The starting design was an antibody Fv directed at integration host factor subunit alpha from Eubacteriales, modelled against a largely helical stretch of that protein. Neither the structures nor the binding outcomes described here were measured; all were computed.

Target sequence: MKKSEFAAMVAERAGIRKKDAEYIVDLTFRCLSDALAQGERVSVSGFGVFETRERAARTGRVPSTGEQIEIPAAQVPVFKPAKQLKEKVNPS

Starting design: VH: QVQLVQSGAEVKKPGSSVKVSCKASGYTFVLYEIHWVRQAPGQGLEWIGWILPYYDETEYNEKFKGKATITADESTNTAYMELSSLRSEDTAVYYCARYEIFVGLPYWGQGTLVTVSS VL: DIQMTQSPSTLSASVGDRVTITCRSSQSLSLNKGNNALEWYQQKPGKAPKLLIYKASNLYSGVPARFSGSGSGTEFTLTISSLQPDDFATYYCFQLLEDTGTFGQGTKVEVK

The predicted pose of the binder on its target:
């Protein structure tokens, strides 16, 4: 499912033009992206939490050559699903 | 206060080209479509196309494909419409308008008269 | 793609008259929840168009209450309940259901 098809689903349920739904969907993910870039945590009730974590510096290998390299610390965006979302994906 | 200020009137010869500007202010330029509409003397409104500057995405009335080129410059908050191979039938007032989500076209430029004569 | 036809093309009226303008589309402009992707614009000579009605029936901010819109699907109506001197103008319906827009040919409301 592409973003445009997802936005069409939103448009249908809201009774709005597809282009208006696309604007809102784009703005939503753009705001989410900006918040994560600032180190902010975004919690969406019943869905989950978006945040950044620091991944520590470590030693790794170049897959094509096997060469050992230093991998620096980095900020990594992560998503922690809520229980409700996990249960929706795997109903008992 | 959304404002759209267009370039001044143009007089052109057949076969030449013209580029009309639409300078936007009062909002985040890249996030909203700019539409172009023309009106020949004594005639109705004719929709030309739009640009969404964020994606550099355009759409055109089929009639104007190959005739009109809509562009935007984010550094100056200005949209442009270029008309090529001008003919006398292209004599019209050209308007830019900003799309408002959930609404339509509430914000319009003052119009630019393009006159094509030999 | 979507054709828009207005009637009448010209309408002669007097101040105080109830004026009705019709717009017909070649395809349905219906959205869910009773919304329609249809606008009405007013234009006076030498001026840019002015938005009056959006979603077929919603009055835009600052537009006098004597203006109203109705209809759904393929048939829409603009009504001026009591024509005022400021209302002598040309009126256009407009669709932008998908990516390409279409104006109706216009209805000129002139002094009888």
């Amino acid at each position: 499912m592409k973003k445009s098809e997802f936005a069409a689903m939103v448009a249908e349920r809201a009774g709005i033009r597809k282009k208006d739904a696309e604007y809102i969907v784009d703005l939503t993910f753009r705001c989410l992206s900006d918040a994560l870039a600032q180190g902010e945590r975004v919690s969406v009730s019943g869905f989950g939490v978006f945040e950044t974590r620091e991944r520590a510096a470590r030693t790794g290998r170049v897959p094509s050559t096997g060469e050992q390299i230093e991998i620096p610390a980095a900020q990594v965006p992560v998503f922690k699903p809520a229980k409700q979302l996990k249960e929706k994906v795997n109903p008992s | 206060q959304v404002q759209l200020v267009q370039s001044g009137a143009e007089v052109k010869k057949p076969g030449s080209s013209v580029k009309v500007s639409c300078k936007a202010s009062g909002y985040t330029f890249v996030l909203y479509e700019i539409h172009w509409v023309r009106q020949a003397p004594g005639q109705g409104l004719e929709w030309i196309g739009w640009i969404l500057p964020y994606y550099d995405e355009t759409e055109y009335n089929e009639k104007f494909k190959g005739k009109a080129t809509i562009t935007a410059d984010e550094s100056t908050n200005t949209a442009y419409m270029e008309l090529s191979s001008l003919r006398s039938e292209d004599t019209a007032v050209y308007y830019c308008a900003r799309y408002e989500i959930f609404v339509g076209l509430p914000y319009w430029g003052q119009g630019t008269l393009v006159t094509v004569s030999s | 793609d979507i054709q828009m036809t207005q009637s009448p093309s010209t309408l002669s009226a007097s101040v105080g008259d109830r004026v009705t303008i019709t717009c017909r589309s070649s395809q349905s402009l219906s959205l869910n929840k009773g919304n329609n992707a249809l606008e009405w614009y007013q234009q006076k000579p030498g001026k840019a168009p002015k938005l009056l009605i959006y979603k077929a029936s919603n009055l835009y901010s600052g537009v006098p209450a004597r203006f109203s819109g109705s209809g759904s699907g393929t048939e829409f109506t603009l009504t001026i309940s009591s024509l005022q001197p400021d209302d002598f103008a040309t009126y256009y319906c407009f669709q932008l259901l998908e990516d390409t827009g279409t104006f109706g040919q216009g209805t000129k409301v002139e002094v009888k």

Binder residues carry the prefix H: (heavy chain) or L: (light chain) and are numbered sequentially along each chain; unprefixed residues belong to the target.

The light chain covered the loop from Gly15 to Arg17. L:Leu31 rested against Ile16 and Arg17, L:Asn32 and L:Asn35 hydrogen-bonded to the backbones of Glu12 and Gly15, respectively, and L:Glu39 formed a salt bridge with Arg17. The L:Leu96 backbone also bonded to Arg17.

The heavy chain followed the adjoining helix. H:Glu33 paired with Lys19, H:Tyr99 hydrogen-bonded to Arg17 and Asp20, H:Ile101 lay against Asp20, Tyr23 and Ile24, and H:Phe102 against Ile16, Asp20 and Ile24. Farther along, H:Tyr55 bonded to Lys3 and Asp26, and H:Tyr54 leaned on Arg30.

Carrying H:Leu31→Arg and L:Leu38→Phe, the binder in trial 1 was predicted to bind worse than the starting design. The two leucines had only grazed Tyr23 and Arg17, respectively, and the variant could not be placed reliably. An arginine near Arg30 may have been repelled, or the larger phenylalanine may have disturbed its loop.

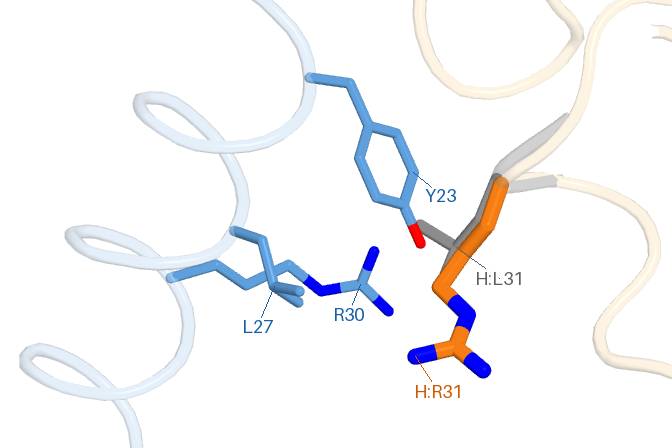
H:Leu31→Arg is overlaid on the earlier pose near Tyr23, Leu27 and Arg30, with the old side chain gray, the new one orange and target residues blue. In every panel, a dashed line is a polar contact in that particular model; only those that persist from model to model count as bonds in the text.

Trial 2 combined H:Glu33→Pro, H:Ile101→Lys and H:Phe102→Leu, and predicted binding came out far worse than for the starting design. No dependable pose emerged. Proline could not keep the salt bridge to Lys19, lysine put a charge where isoleucine had met Tyr23 and Ile24, and leucine replaced the ring beside Ile16. Their separate effects were unresolved.

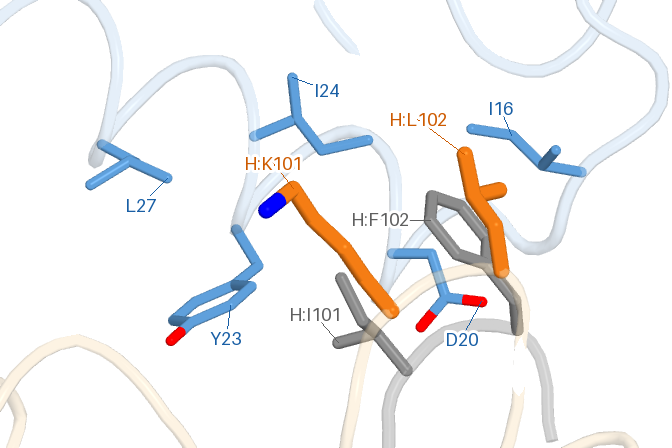
H:Ile101→Lys and H:Phe102→Leu are shown with Ile16, Asp20, Tyr23 and Ile24.

In trial 3, H:Glu33→Arg, L:Asn35→Ser and L:Leu96→Phe gave a large predicted loss of affinity. The binder's position became uncertain. Reversing the charge opposite Lys19 plausibly turned attraction into repulsion, although the shorter serine might also have missed the Gly15 backbone, and phenylalanine might have crowded Arg17 and Lys19.

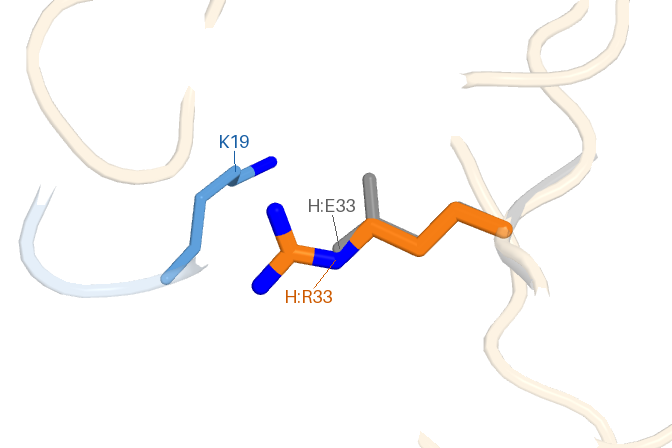
H:Glu33→Arg is overlaid on the earlier pose beside Lys19.

Trial 4, with H:Tyr54→Phe, H:Tyr55→Phe and L:Asn32→Arg, was neutral for predicted binding. H:Phe54 still lay on Arg30. H:Phe55, lacking a hydroxyl, lost the hydrogen bonds to Lys3 and Asp26 but packed against Tyr23 and Asp26. L:Arg32 traded a backbone hydrogen bond for a salt bridge with Glu12, while H:Glu57 came close to the like-charged Asp26. Gains and losses may have cancelled, and the starting design was retained.

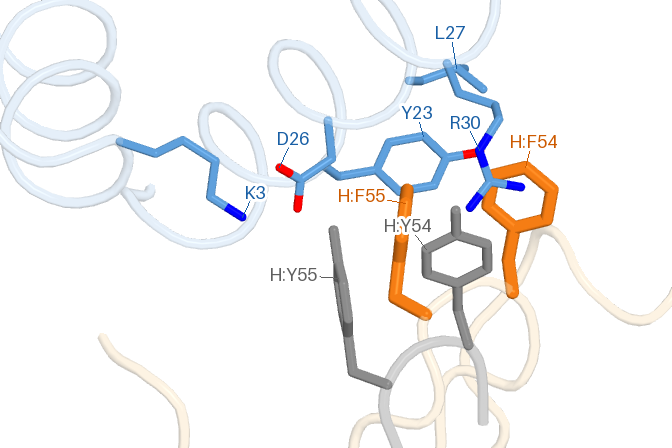
H:Tyr55→Phe and H:Tyr54→Phe are shown with Lys3, Tyr23, Asp26 and Arg30.

The variant in trial 5, H:Tyr99→Phe with L:Leu97→Phe, appeared in the model to bind less strongly than the starting design. H:Phe99 touched Arg17 and Lys19 but could not hydrogen-bond to Arg17 or Asp20, and H:Ile101 lost contact with Asp20. Position L:97 remained marginal to Arg17. The missing hydroxyl was therefore the likelier cause, though it was not tested alone.

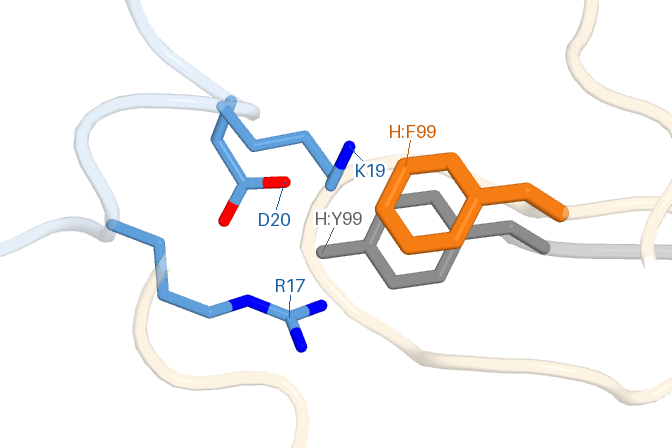
H:Tyr99→Phe is shown with Arg17, Lys19 and Asp20.

For L:Lys33→Asp, the sole change in trial 6, predicted binding deteriorated sharply. The lysine had only brushed Arg13 and Ala14, yet the variant had no trustworthy pose. Such slight contacts did not explain the loss; aspartate may have been repelled by nearby Glu12 or may have reshaped the binder's loop.

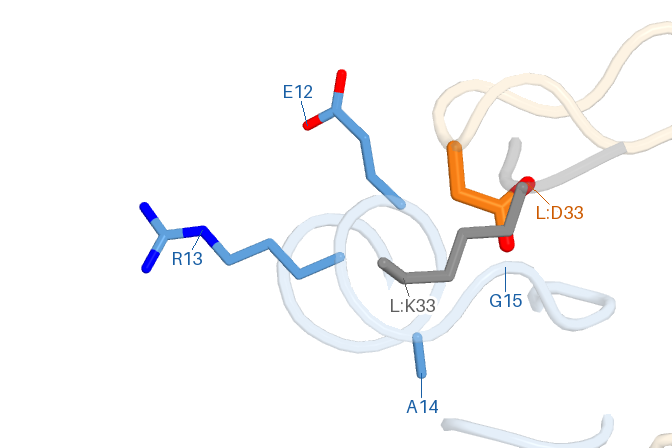
L:Lys33→Asp is shown with Glu12, Arg13, Ala14 and Gly15.

Carrying H:Tyr55→Asp, the binder in trial 7 was predicted to bind much like the starting design. Aspartate made no lasting contact with the target, so the tyrosine's bonds to Lys3 and Asp26 seemed dispensable. Exposed hydrogen bonds often add little because water can replace them. The change was not kept.

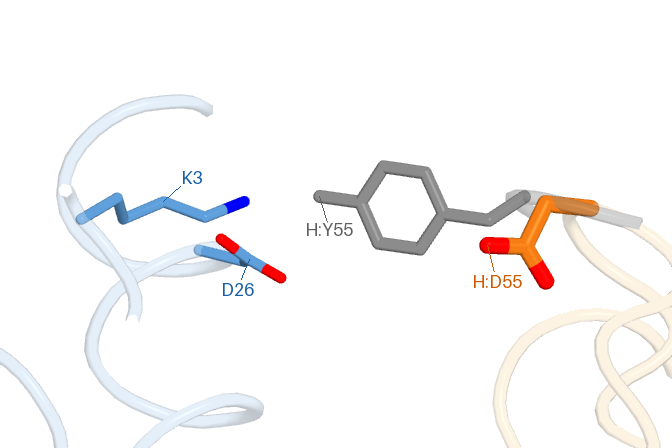
H:Tyr55→Asp is shown with Lys3 and Asp26.

Trial 8 introduced L:Lys33→Pro, and predicted binding came out equivalent to that of the starting design. Proline did not engage the target, while L:Asn32 and L:Asn35 gained packing against Gly15. The lysine itself was thus apparently unnecessary, suggesting that the loss in trial 6 arose from introducing aspartate. Proline was not carried forward.

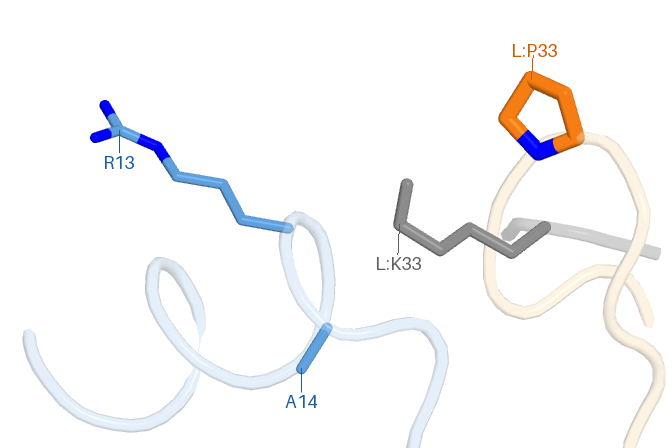
L:Lys33→Pro is shown with Arg13 and Ala14.

In trial 9, H:Tyr54→Leu made no real difference to computed affinity and was not adopted. Leucine rested against Arg30 as tyrosine and phenylalanine had, implying that this contact did not require an aromatic ring.

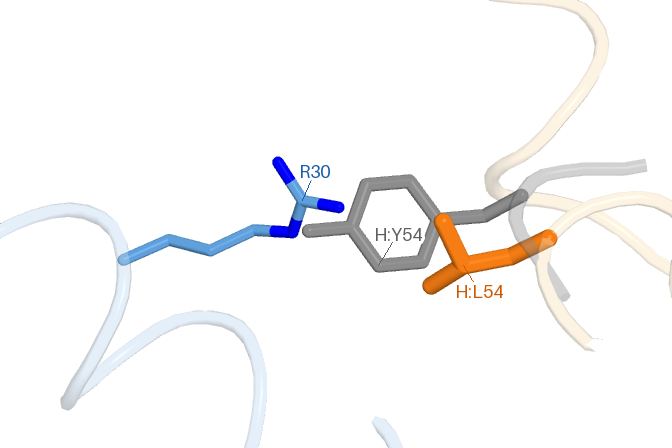
H:Tyr54→Leu is shown with Arg30.

Trial 10, with H:Tyr54→Arg, H:Tyr55→Lys and L:Leu31→Phe, was a major setback for predicted binding. The model found no convincing arrangement. The new positive charges replaced residues that had faced Arg30 and Lys3, where repulsion was plausible. Phenylalanine may also have been too bulky for the leucine's place against Ile16 and Arg17.

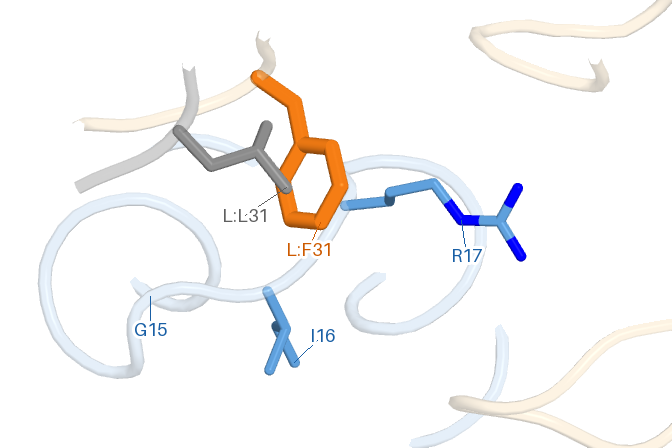
L:Leu31→Phe is shown with Gly15, Ile16 and Arg17.

The variant in trial 11, bearing H:Trp50→Glu, H:Tyr55→Asn and H:Tyr99→Gln, appeared in the model to bind far less strongly than the starting design. Its pose was unresolved. Since H:Tyr55 had already proved replaceable, the other changes were more suspect. Glutamine lacked the ring and reach of H:Tyr99 at Arg17, Lys19 and Asp20, and H:Trp50, which only skimmed Lys19, may have supported the surrounding loops.

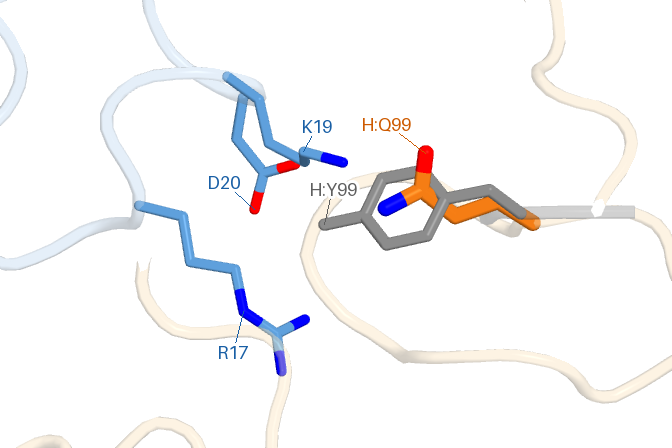
H:Tyr99→Gln is overlaid on the earlier pose with Arg17, Lys19 and Asp20.

For H:Val30→Ile with L:Leu97→Lys, in trial 12, predicted binding improved, and this variant became the best design so far. The longer isoleucine just reached Tyr23, whereas valine had made no steady contact, and lysine remained at the fringe of Arg17. Elsewhere, H:Tyr99 gained packing on Arg17 and L:Asn35 on Gly15, while L:Leu31 lost its contact with Arg17. A small resettling of the interface may have been responsible, but neither change could be credited alone.

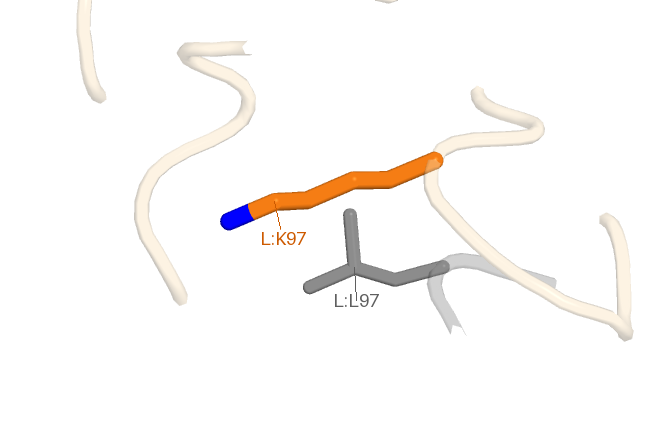
L:Leu97→Lys is shown, with no target residue close enough to be drawn.

Carrying L:Asn35→His, L:Lys97→Arg and L:Asp99→Ser, the binder in trial 13 was predicted to bind worse than the best design so far. Histidine kept the packing on Gly15, and position L:97 still only grazed Arg17. Serine lost the aspartate's faint contact with Lys19. These small differences explained little, although removing an acid near Arg17 and Lys19 may have weakened electrostatic attraction.

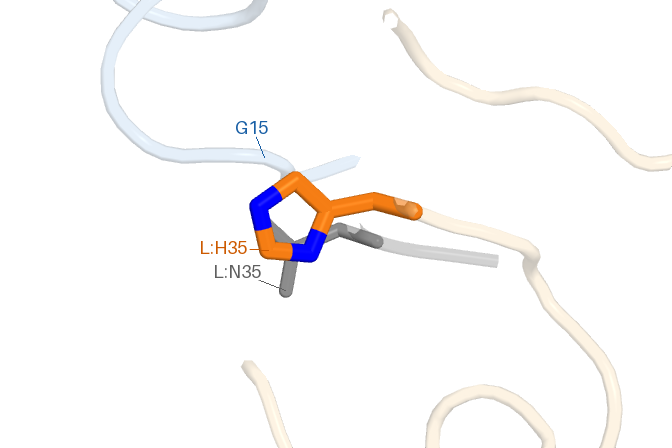
L:Asn35→His is shown with Gly15.

Trial 14 paired H:Leu52→Arg with H:Tyr54→Lys, and predicted binding came out far worse than for the best design so far. In that design, H:Leu52 lay on Tyr23, while H:Tyr54 covered Tyr23, Leu27 and Arg30 and hydrogen-bonded to the arginine. The variant could not be docked with confidence. As in trial 10, positive charge near Arg30 was a plausible liability, here possibly compounded by lost hydrophobic packing.

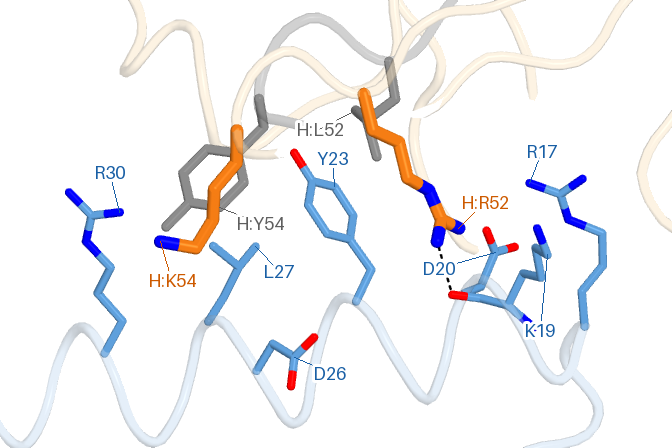
H:Tyr54→Lys and H:Leu52→Arg are shown with Tyr23, Asp26, Leu27 and Arg30.

In trial 15, H:Phe102→Val gave a predicted gain in affinity and was carried forward. By this stage the phenylalanine packed only against Ile16, and valine scarcely reached that residue. Added contact therefore did not account for the gain; the smaller, β-branched side chain may have let the loop sit more comfortably. The result also suggested that losing this ring was not the main problem in trial 2.

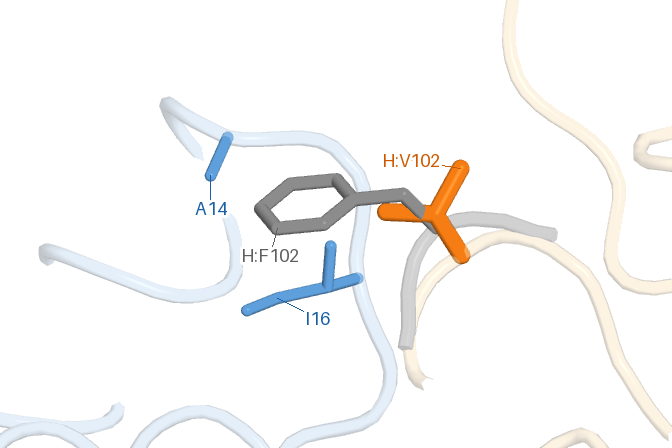
H:Phe102→Val is shown with Ala14 and Ile16.

Trial 16, L:Tyr60→Gln, was neutral for predicted binding relative to the best design so far. Neither side chain made sustained contact with the target, consistent with a position outside the interface, and tyrosine was retained.

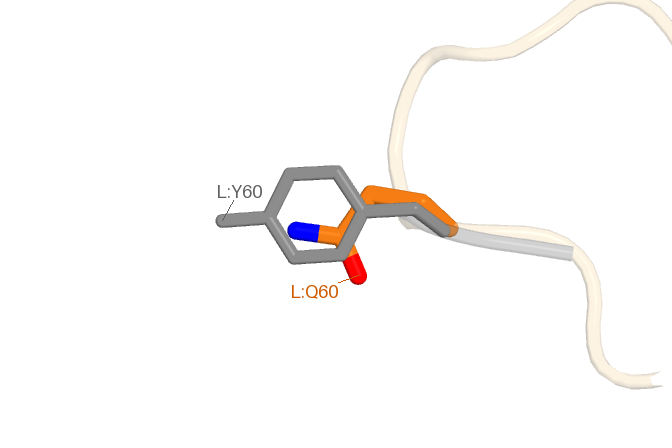
L:Tyr60→Gln is shown, with no target residue near enough to be drawn.

The variant in trial 17, with H:Tyr54→Asp, H:Val103→Ile and L:Gly34→Asp, appeared in the model to bind more strongly than the best design so far, and all three changes were kept. H:Asp54 gave up the tyrosine's contact with Leu27 but formed a salt bridge with Arg30, and it both touched and hydrogen-bonded to Tyr23. H:Leu31 gained packing on Leu27 and lost a backbone hydrogen bond to Tyr23. Positions H:103 and L:34 stayed clear of the target. Charge pairing with Arg30 was the most plausible explanation, although no variant isolated it.

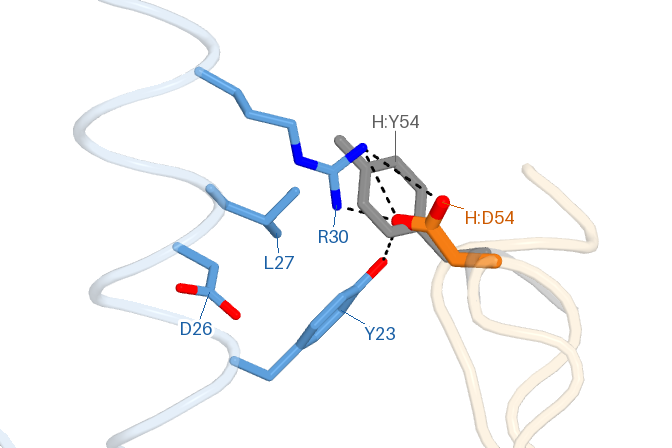
H:Tyr54→Asp is shown with Tyr23, Asp26, Leu27 and Arg30.

This variant was the best overall and was predicted to bind far better than the starting design, with moderate confidence in the modelled interface. It carried H:Val30→Ile, H:Tyr54→Asp, H:Phe102→Val, H:Val103→Ile, L:Gly34→Asp and L:Leu97→Lys.

Final design: VH: QVQLVQSGAEVKKPGSSVKVSCKASGYTFILYEIHWVRQAPGQGLEWIGWILPDYDETEYNEKFKGKATITADESTNTAYMELSSLRSEDTAVYYCARYEIVIGLPYWGQGTLVTVSS VL: DIQMTQSPSTLSASVGDRVTITCRSSQSLSLNKDNNALEWYQQKPGKAPKLLIYKASNLYSGVPARFSGSGSGTEFTLTISSLQPDDFATYYCFQLKEDTGTFGQGTKVEVK

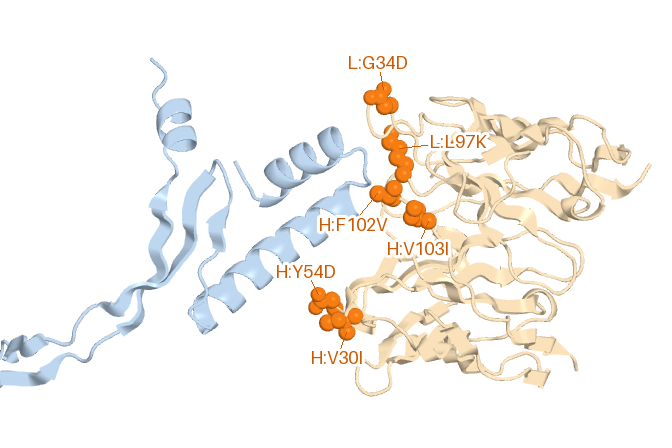
The final complex is shown with the target pale blue, the binder pale orange and side chains differing from the start as orange spheres.

Overall, the predictions favored acidic side chains opposite the target's basic residues. In the final model H:Asp54 paired with Arg30, H:Glu57 with Lys19, and H:Glu33 with Arg17 instead of its original partner Lys19, albeit close to the like-charged Asp20. They also favored keeping tyrosine at H:99, where the hydroxyl bonded to Asp20 and the ring lay against Arg17.

Between these charges, the modelled interface relied on nonpolar packing: H:Leu52 on Tyr23, H:Ile101 on Ile24, H:Leu31 on Leu27, H:Trp50 on Lys19, L:Leu31 on Gly15 and Ile16, and L:Leu96 on Arg17. Polar side chains at L:32 and L:55 bonded to the exposed backbone of Glu12 and Gly15. Valine was preferred to phenylalanine at H:102, while H:55 and L:60 tolerated substitution.

The predictions argued against aspartate at L:33 and, less firmly because the changes came in combination, against positive charge at H:31, H:33, H:52, H:54 or H:101, removal of the H:99 hydroxyl, and bulky rings at L:31 or L:96.